User: The target is a bacterial acyl-CoA thioesterase.

Target sequence: MKSPIYSHKIKTRYAETDKMGFIHHSVYLIYLEEARTLLWESIGYPYYKMEEEGYFVVVLSTNLEYKKPSFYGDILRIDILKIEDNGITFDYYYSIYNETKNYLSVFAKTRHAFLNSEKKLIRIPKNINEIVKKFI

Starting minibinder: GPLTPEERAERRRIALQAARQFNELVDALLAELVANGVPPEDIELSDEDSDALQAKGNAMLGKADVDHLPRH

Here is the predicted structure of the unmutated complex.
């Protein structure tokens, strides 16, 4: 099994739980976005720098599989497992592991594309594509 | 004037539908490559396929206000 491309841990918050004490299903989307943001920051190429260069990322789809719930106070490890890049779209694959309770909590996939400043779909910029290929 | 909540919701629905149609096109092309023996991790579209997909994507998304798609 390959090591994840990027990992970070978070501690869940009371405000993120529903009345049943489960982390609300939509909160996991925020964790995924945070992981992508931190990955690109760690590379030195944050989203705001991409936008200054005229490259804008949109999310085309999000798919989550909820295996087991997580609760307030749990430590979760968000892993970006791989990125599949076909030149026009790119897909992130994730797992969210509950380290407090020692089980897999969520599998996820997101698909993205780039737009230029004229809001037109473009191919993945070559410099970004070269960075992504190093993680495959 | 400014968009009503109903008009904003309709523009978002149209943008999401355009994205769904584009996703289906992407999935169909990738599935064809896999069926022809290309491992999913090794897929690279030819320039011809990339150009065609980009043109179709812009035709689909260009009819929508892409500001209503989620970002990042």
């Amino acid at each position: 099994m390959k090591s994840p491309i990027y990992s970070h841990k978070i501690k869940t918050r009371y405000a993120e739980t529903d009345k049943m004490g489960f982390i609300h299903h939509s909160v996991y989307l925020i964790y995924l976005e945070e992981a992508r943001t931190l990955l690109w920051e760690s590379i030195g190429y944050p989203y705001y720098k991409m936008e200054e260069e005229g490259y804008f990322v949109v999310v085309l789809s999000t798919n989550l599989e909820y295996k087991k719930p997580s609760f307030y106070g749990d430590i979760l490890r968000i892993d970006i497992l791989k990125i599949e890049d076909n030149g026009i779209t790119f897909d992130y694959y994730y797992s969210i592991y509950n380290e407090t309770k020692n089980y897999l909590s969520v599998f996820a996939k997101t698909r993205h594309a780039f737009l230029n400043s004229e809001k037109k779909l473009i191919r993945i910029p070559k410099n970004i594509n070269e960075i992504v290929k190093k993680f495959i | 004037g400014p968009l009503t909540p109903e008009e904003r919701a309709e523009r978002r629905r149209i943008a999401l539908q355009a994205a769904r149609q584009f996703n289906e096109l992407v999935d169909a092309l990738l599935a064809e490559l896999v069926a022809n023996g290309v491992p999913p991790e090794d897929i690279e579209l030819s320039d011809e396929d990339s150009d065609a997909l980009q043109a179709k994507g812009n035709a689909m998304l260009g009819k929508a206000d892409v500001d209503h798609l989620p970002r990042h």

All structures and binding effects discussed here are computed, not measured.

Is binding preserved when the binder's asparagine 23 changes to serine?

Advisor: Yes, predicted binding is essentially preserved. In the first helix, Asn23 packs against target Leu60 and hydrogen-bonds to its backbone. Serine bonds to target Arg111 instead, apparently an even trade. The starting design remains the current lead.

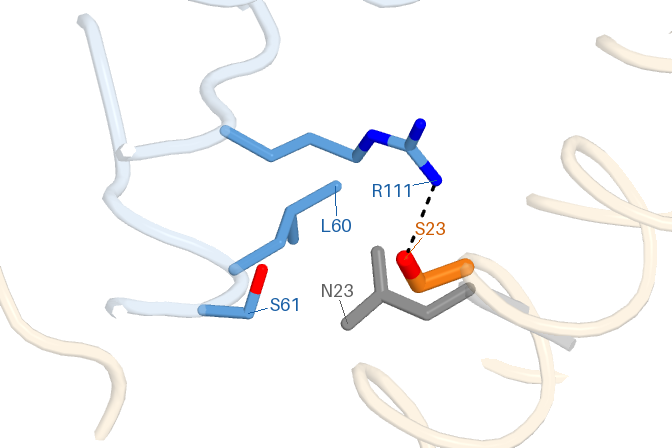
Asparagine 23 to serine near target Leu60 and Arg111, with the old side chain gray, the new orange and target residues blue. In every panel, a dashed line is a polar contact in that particular model; only those that persist from model to model count as bonds in the text.

User: What's the verdict on histidine 72 to alanine?

Advisor: Unfavourable, with weaker predicted binding. At the binder's tail, alanine keeps the backbone bonds to target Arg36 and Val57 and still touches Tyr47. It cannot make histidine's hydrogen bond to target Glu51, which probably explains the drop.

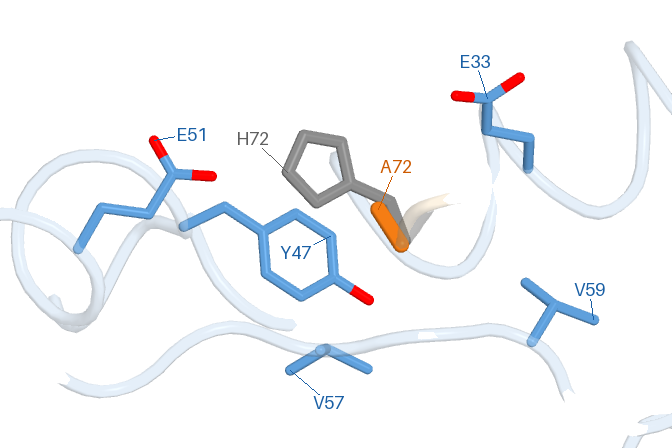
Histidine 72 to alanine, with target Tyr47, Glu51 and Val57.

User: Does combining phenylalanine 22 to valine with asparagine 58 to arginine give tighter binding than the current lead?

Advisor: No, predicted binding is far weaker, with no reliable placement on the target. In the current lead, Phe22 rests against target Leu60, Thr89 and Leu121, while Asn58, in the second helix, contacts Lys120 and Leu121. Either replacement could be responsible.

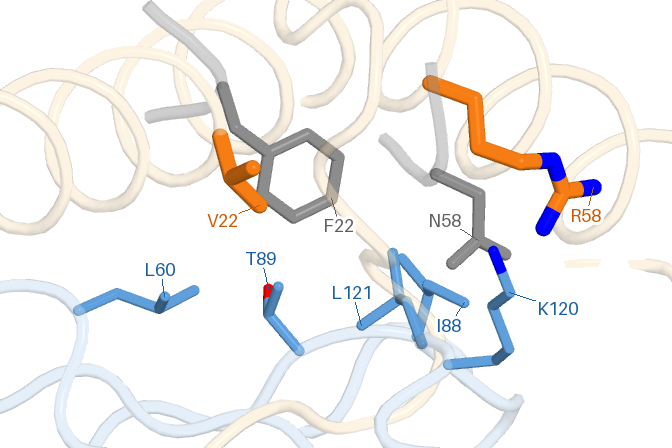
Phenylalanine 22 to valine and asparagine 58 to arginine, overlaid on the earlier pose near target Leu60, Thr89 and Leu121.

User: Is asparagine 58 to glutamate predicted to bind more strongly?

Advisor: No, it appears to bind far more weakly, and its position is uncertain. Asn58 hydrogen-bonds to the backbone of target Leu121. That site may need a compact, neutral amide, whereas glutamate is longer and charged.

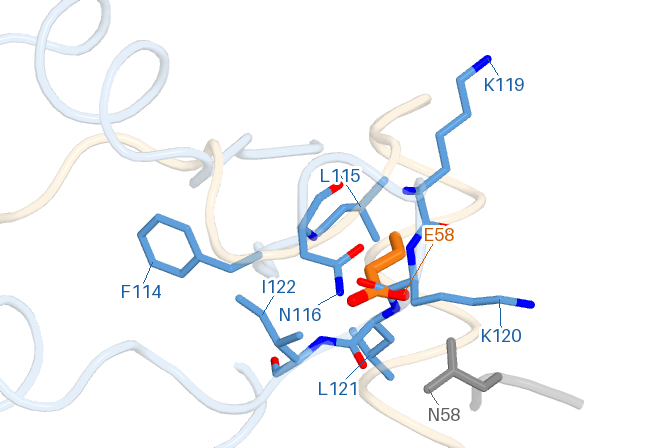
Asparagine 58 to glutamate, overlaid on the earlier pose near target Lys120 and Leu121.

User: Is binding preserved with asparagine 23 to tyrosine?

Advisor: No, predicted binding is greatly reduced, and no convincing arrangement emerges. Since serine is tolerated here, the aromatic ring may simply be too bulky beside target Leu60.

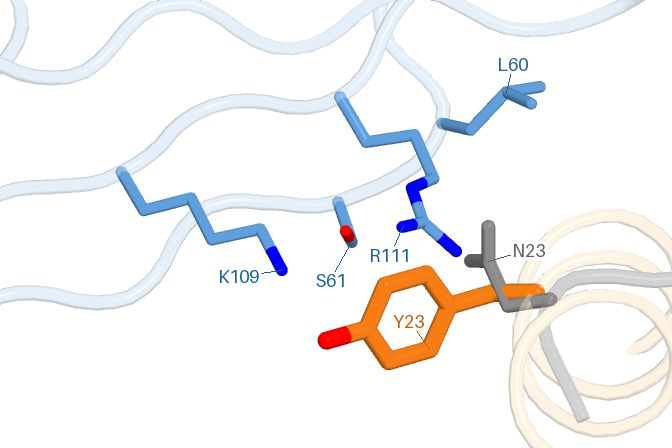
Asparagine 23 to tyrosine, with target Leu60, Ser61 and Arg111.

User: What's the verdict on aspartate 51 to leucine plus aspartate 67 to glutamate?

Advisor: Neutral: predicted binding is about unchanged, so the current lead stays. Leu51 replaces a salt bridge to target Arg123 with packing, and Glu67 loses the hold on target Lys119. A new hydrogen bond from binder Ser50 to Arg123 may compensate.

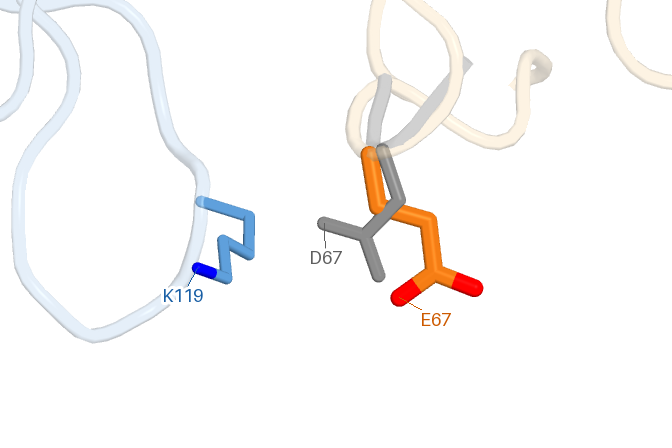
Aspartate 67 to glutamate, with target Lys119.

User: Does the mutant with leucine 30 to isoleucine and serine 50 to alanine bind more tightly than the current lead?

Advisor: Yes, more tightly in the prediction, and it becomes the current lead. Leu30 packs against target Asn86, whereas isoleucine only grazes Asn86 and Arg111. Position 50 shifts from target Arg123 to Ile88, which binder Gln54 leaves, and binder His72 gains a backbone bond to target Tyr47. Alanine suits a helix and a nonpolar neighbour, but neither replacement can be credited alone.

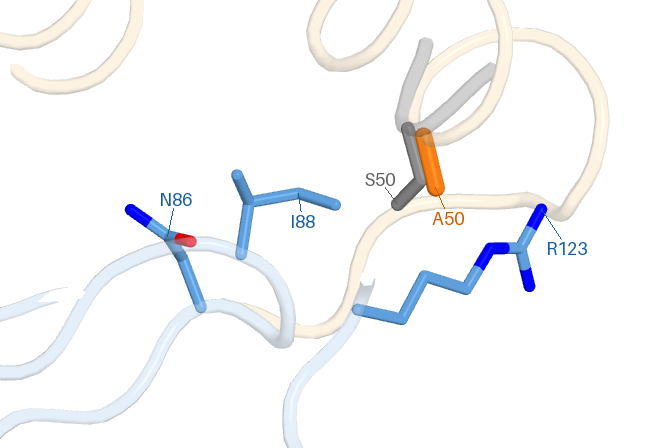
Serine 50 to alanine, with target Asn86, Ile88 and Arg123.

User: Is glutamine 54 to glutamate predicted to bind more strongly?

Advisor: No, it appears to bind more weakly. Glutamate touches target Ile88 and gains a salt bridge and a backbone bond with Arg123. It gives up glutamine's packing on target Ile122 and its bond to the Leu121 backbone, which seem to matter more.

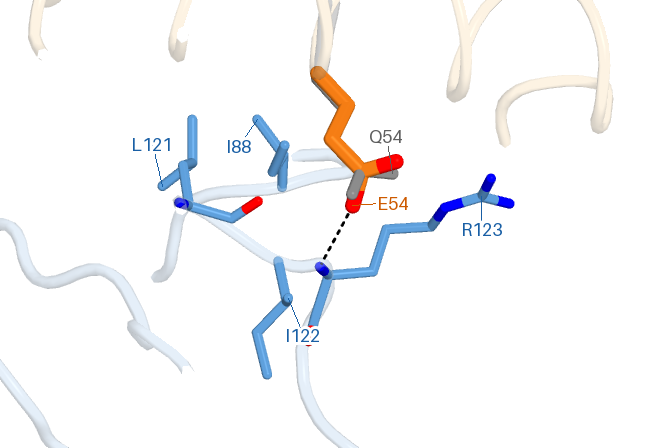
Glutamine 54 to glutamate, with target Leu121, Ile122 and Arg123.

User: Is binding preserved with glutamate 44 to lysine?

Advisor: No, predicted binding is reduced. This loop glutamate has no lasting target contact, while lysine pairs with target Asp85 and packs against Asn86. However, binder Asp47 loses its backbone bond to target Arg123, so the loop may be shifting at a cost.

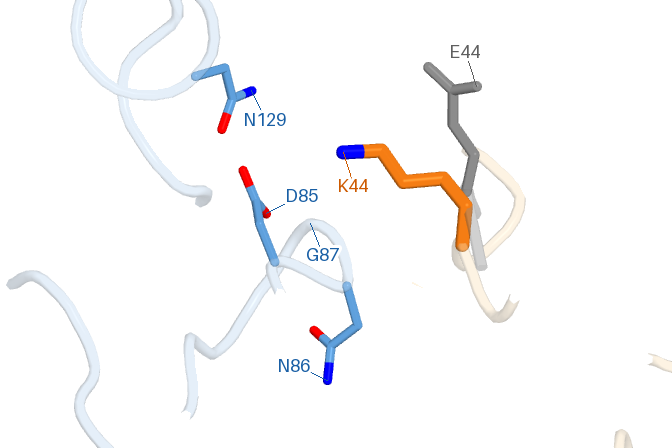
Glutamate 44 to lysine, with target Asp85 and Asn86.

User: What's the verdict on leucine 33 to lysine together with glutamate 44 to lysine?

Advisor: Unfavourable, with weaker predicted binding. Neither residue at position 33 engages the target, and Lys44 only brushes target Asp85 and Asn86. Binder Asp47 again loses its backbone bond, and there is no sign that Lys33 rescues the loop replacement.

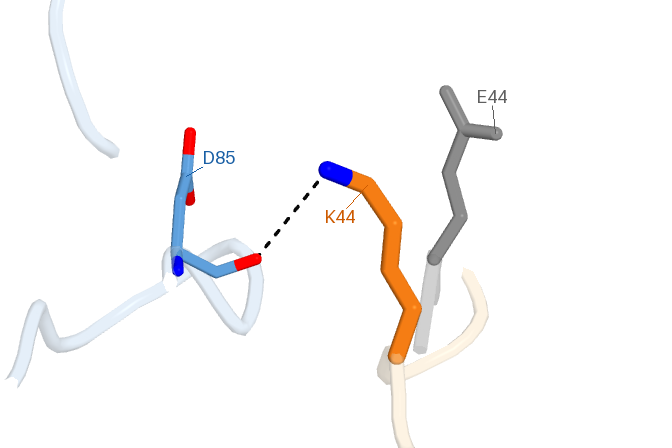
Glutamate 44 to lysine, with target Asp85.

User: Does leucine 16 to arginine bind more tightly than the current lead?

Advisor: Yes, it is predicted to bind more tightly and becomes the current lead. Neither side chain at this first-helix position makes lasting target contact. Elsewhere, binder Gln54 gains packing on target Leu121 and binder Lys63 on target Lys119, while binder Asn23 loses packing on target Leu60. The effect looks indirect, and the contacts don't establish its cause.

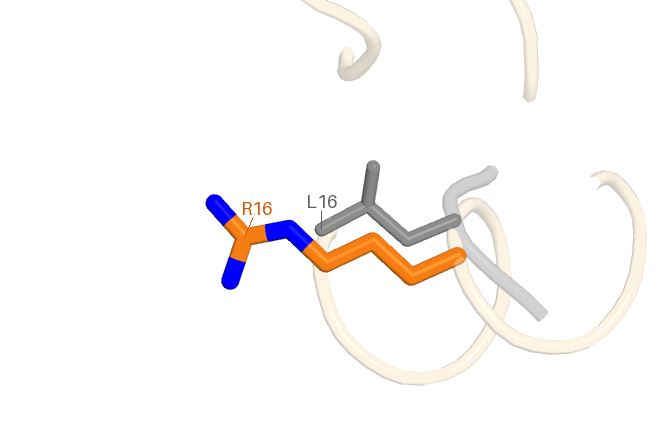
Leucine 16 to arginine, with no target residue close enough to draw.

User: Is glycine 57 to phenylalanine predicted to bind more strongly?

Advisor: No, it appears to bind more weakly. The ring reaches target Leu121, which glycine does not. But binder Lys63 and Asp67 stop packing against target Lys119, even as binder Asp65 pairs with it. The added bulk may displace the third helix.

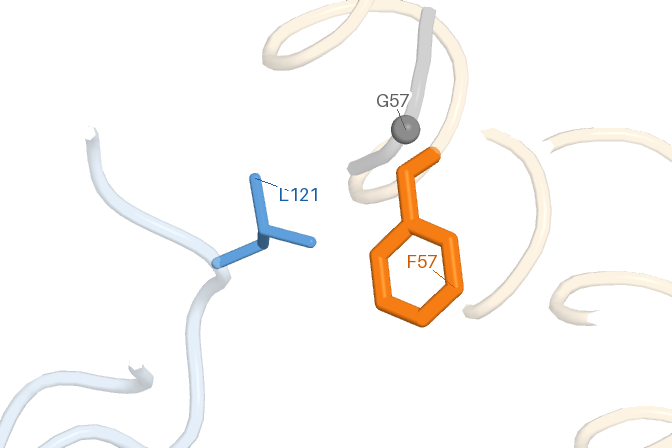
Glycine 57 to phenylalanine, with target Leu121.

User: Is binding preserved with isoleucine 30 to leucine and glutamate 44 to lysine?

Advisor: No, predicted binding is reduced. Either residue at position 30 only skims the target. In the current lead, Glu44 now forms a salt bridge with target Lys133, and lysine loses it. That fits the earlier Lys44 results, though the reversal at 30 could contribute.

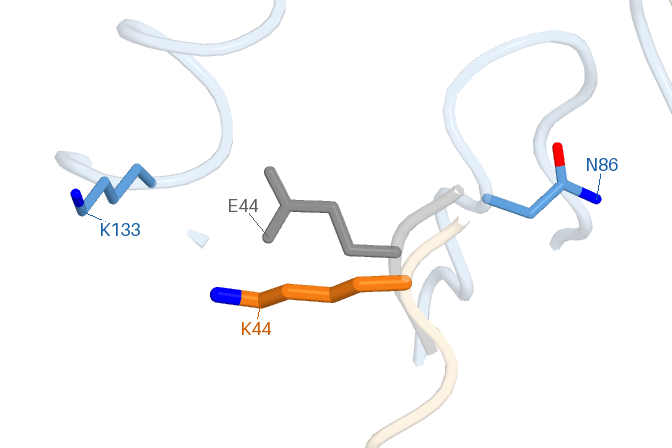
Glutamate 44 to lysine, with target Asn86 and Lys133.

User: What's the verdict on glutamine 54 to glutamate with aspartate 67 to glutamine?

Advisor: Unfavourable: the computed binding is weaker. Glu54 again trades target Leu121 and Ile122 for a salt bridge with Arg123, and neutral Gln67 lets go of target Lys119. Glu54 is unfavourable even alone, so the cost of Gln67 is unclear.

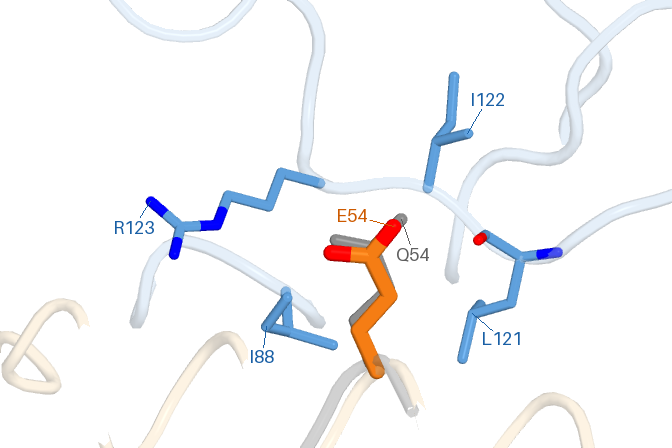
Glutamine 54 to glutamate, with target Leu121, Ile122 and Arg123.

User: Does phenylalanine 22 to leucine plus glutamate 44 to lysine bind more tightly than the current lead?

Advisor: No, far less tightly, by prediction. Leu22 keeps target Leu60 and Leu121 but misses Thr89, and Lys44 forfeits the bridge to target Lys133. The drop exceeds those of earlier Lys44 mutants, hinting that the ring matters.

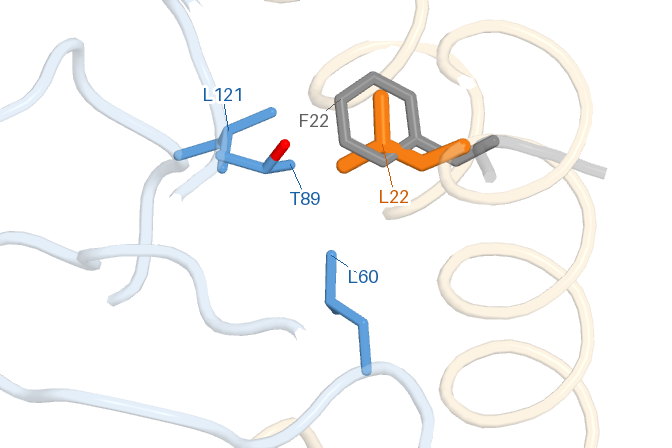
Phenylalanine 22 to leucine, with target Leu60, Thr89 and Leu121.

User: Is aspartate 27 to serine predicted to bind more strongly?

Advisor: No, it appears comparable, and the current lead stays. A hydrogen bond replaces the salt bridge to target Arg111, and binder Val26 gains packing on target Thr89, while some other contacts fade. A polar partner for Arg111 seems sufficient.

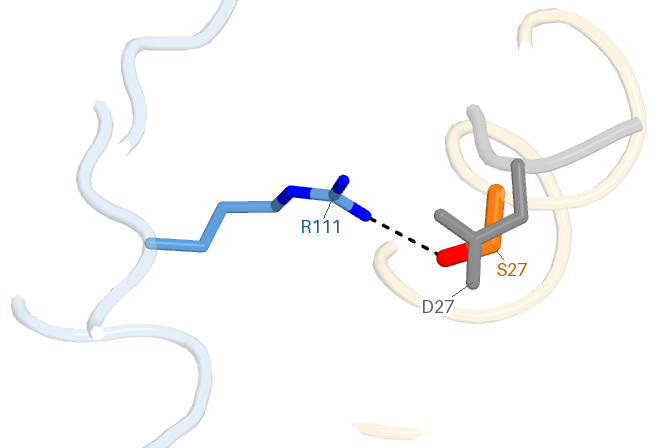
Aspartate 27 to serine, with target Arg111.

User: Is binding preserved with phenylalanine 22 to leucine and glutamine 54 to lysine?

Advisor: No, predicted binding is greatly reduced. Leu22 again misses target Thr89. Lys54 packs against target Ile88 and Ile122 but loses the bond to Leu121 and puts positive charge near Arg123. This pair doesn't separate their effects.

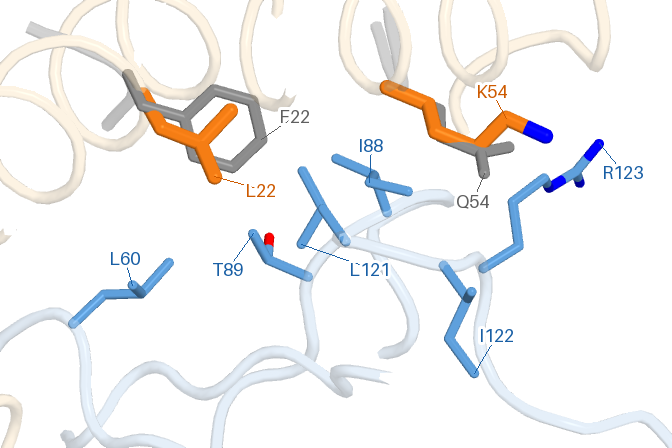
Glutamine 54 to lysine and phenylalanine 22 to leucine, with target Leu60, Leu121, Ile122 and Arg123.

User: What's the verdict on phenylalanine 22 to leucine alone?

Advisor: Unfavourable, with far weaker predicted binding, so this replacement could account for both double mutants' large losses. Here leucine touches target Leu60, Thr89 and Leu121, just as phenylalanine does, yet binder Asp47 and Gln54 lose contacts. The broad ring probably fills this patch better and steadies the neighbouring helix.

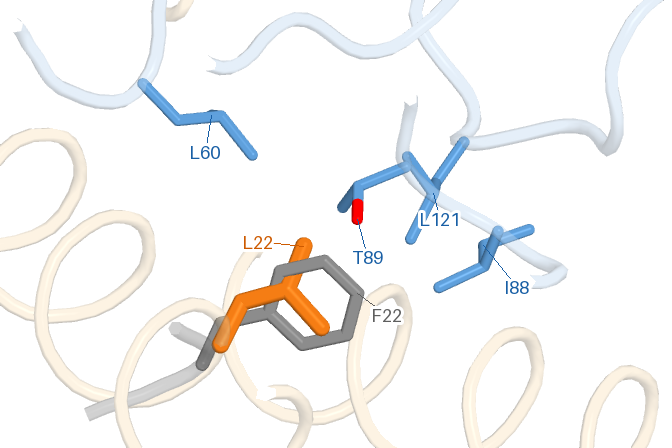
Phenylalanine 22 to leucine, with target Leu60, Ile88, Thr89 and Leu121.

User: Which design is best overall?

Advisor: The one carrying leucine 16 to arginine, leucine 30 to isoleucine and serine 50 to alanine. It is predicted to bind far better than the start, with a confidently modelled interface.

Final sequence: GPLTPEERAERRRIARQAARQFNELVDALIAELVANGVPPEDIELSDEDADALQAKGNAMLGKADVDHLPRH

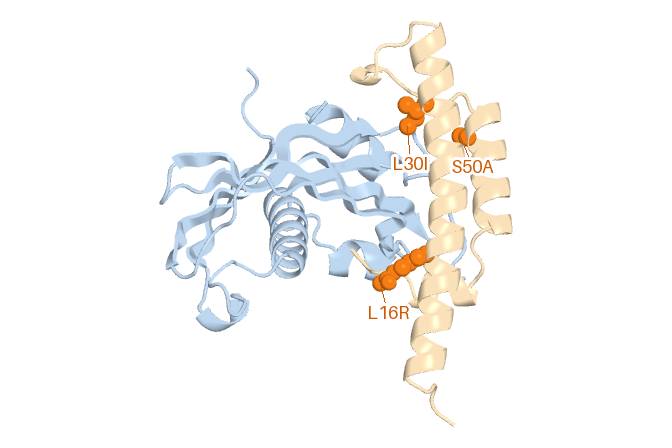
The final complex, with the target pale blue, the binder pale orange and side chains that differ from the start as orange spheres.

User: What does this target want from a binder?

Advisor: The predictions favor phenylalanine at binder position 22, against target Leu60, Thr89 and Leu121. They favor neutral amides at 54 and 58, bonding to the target's Leu121 backbone, and histidine at 72, reaching target Glu51. Small polar side chains suit 23 and 27, and glutamate suits 44. Binder aspartates 47, 51 and 67 pair with target Arg123 and Lys119, though the latter two tolerate joint replacement. Arg16 helps, apparently indirectly, and Ile30 and Ala50 help as a pair.

The predictions argue against a smaller side chain at 22 or 72, bulk at 23 or 57, lysine at 44 and glutamate at 54 or 58. A new salt bridge is no guarantee of improvement when it displaces existing packing or backbone bonds.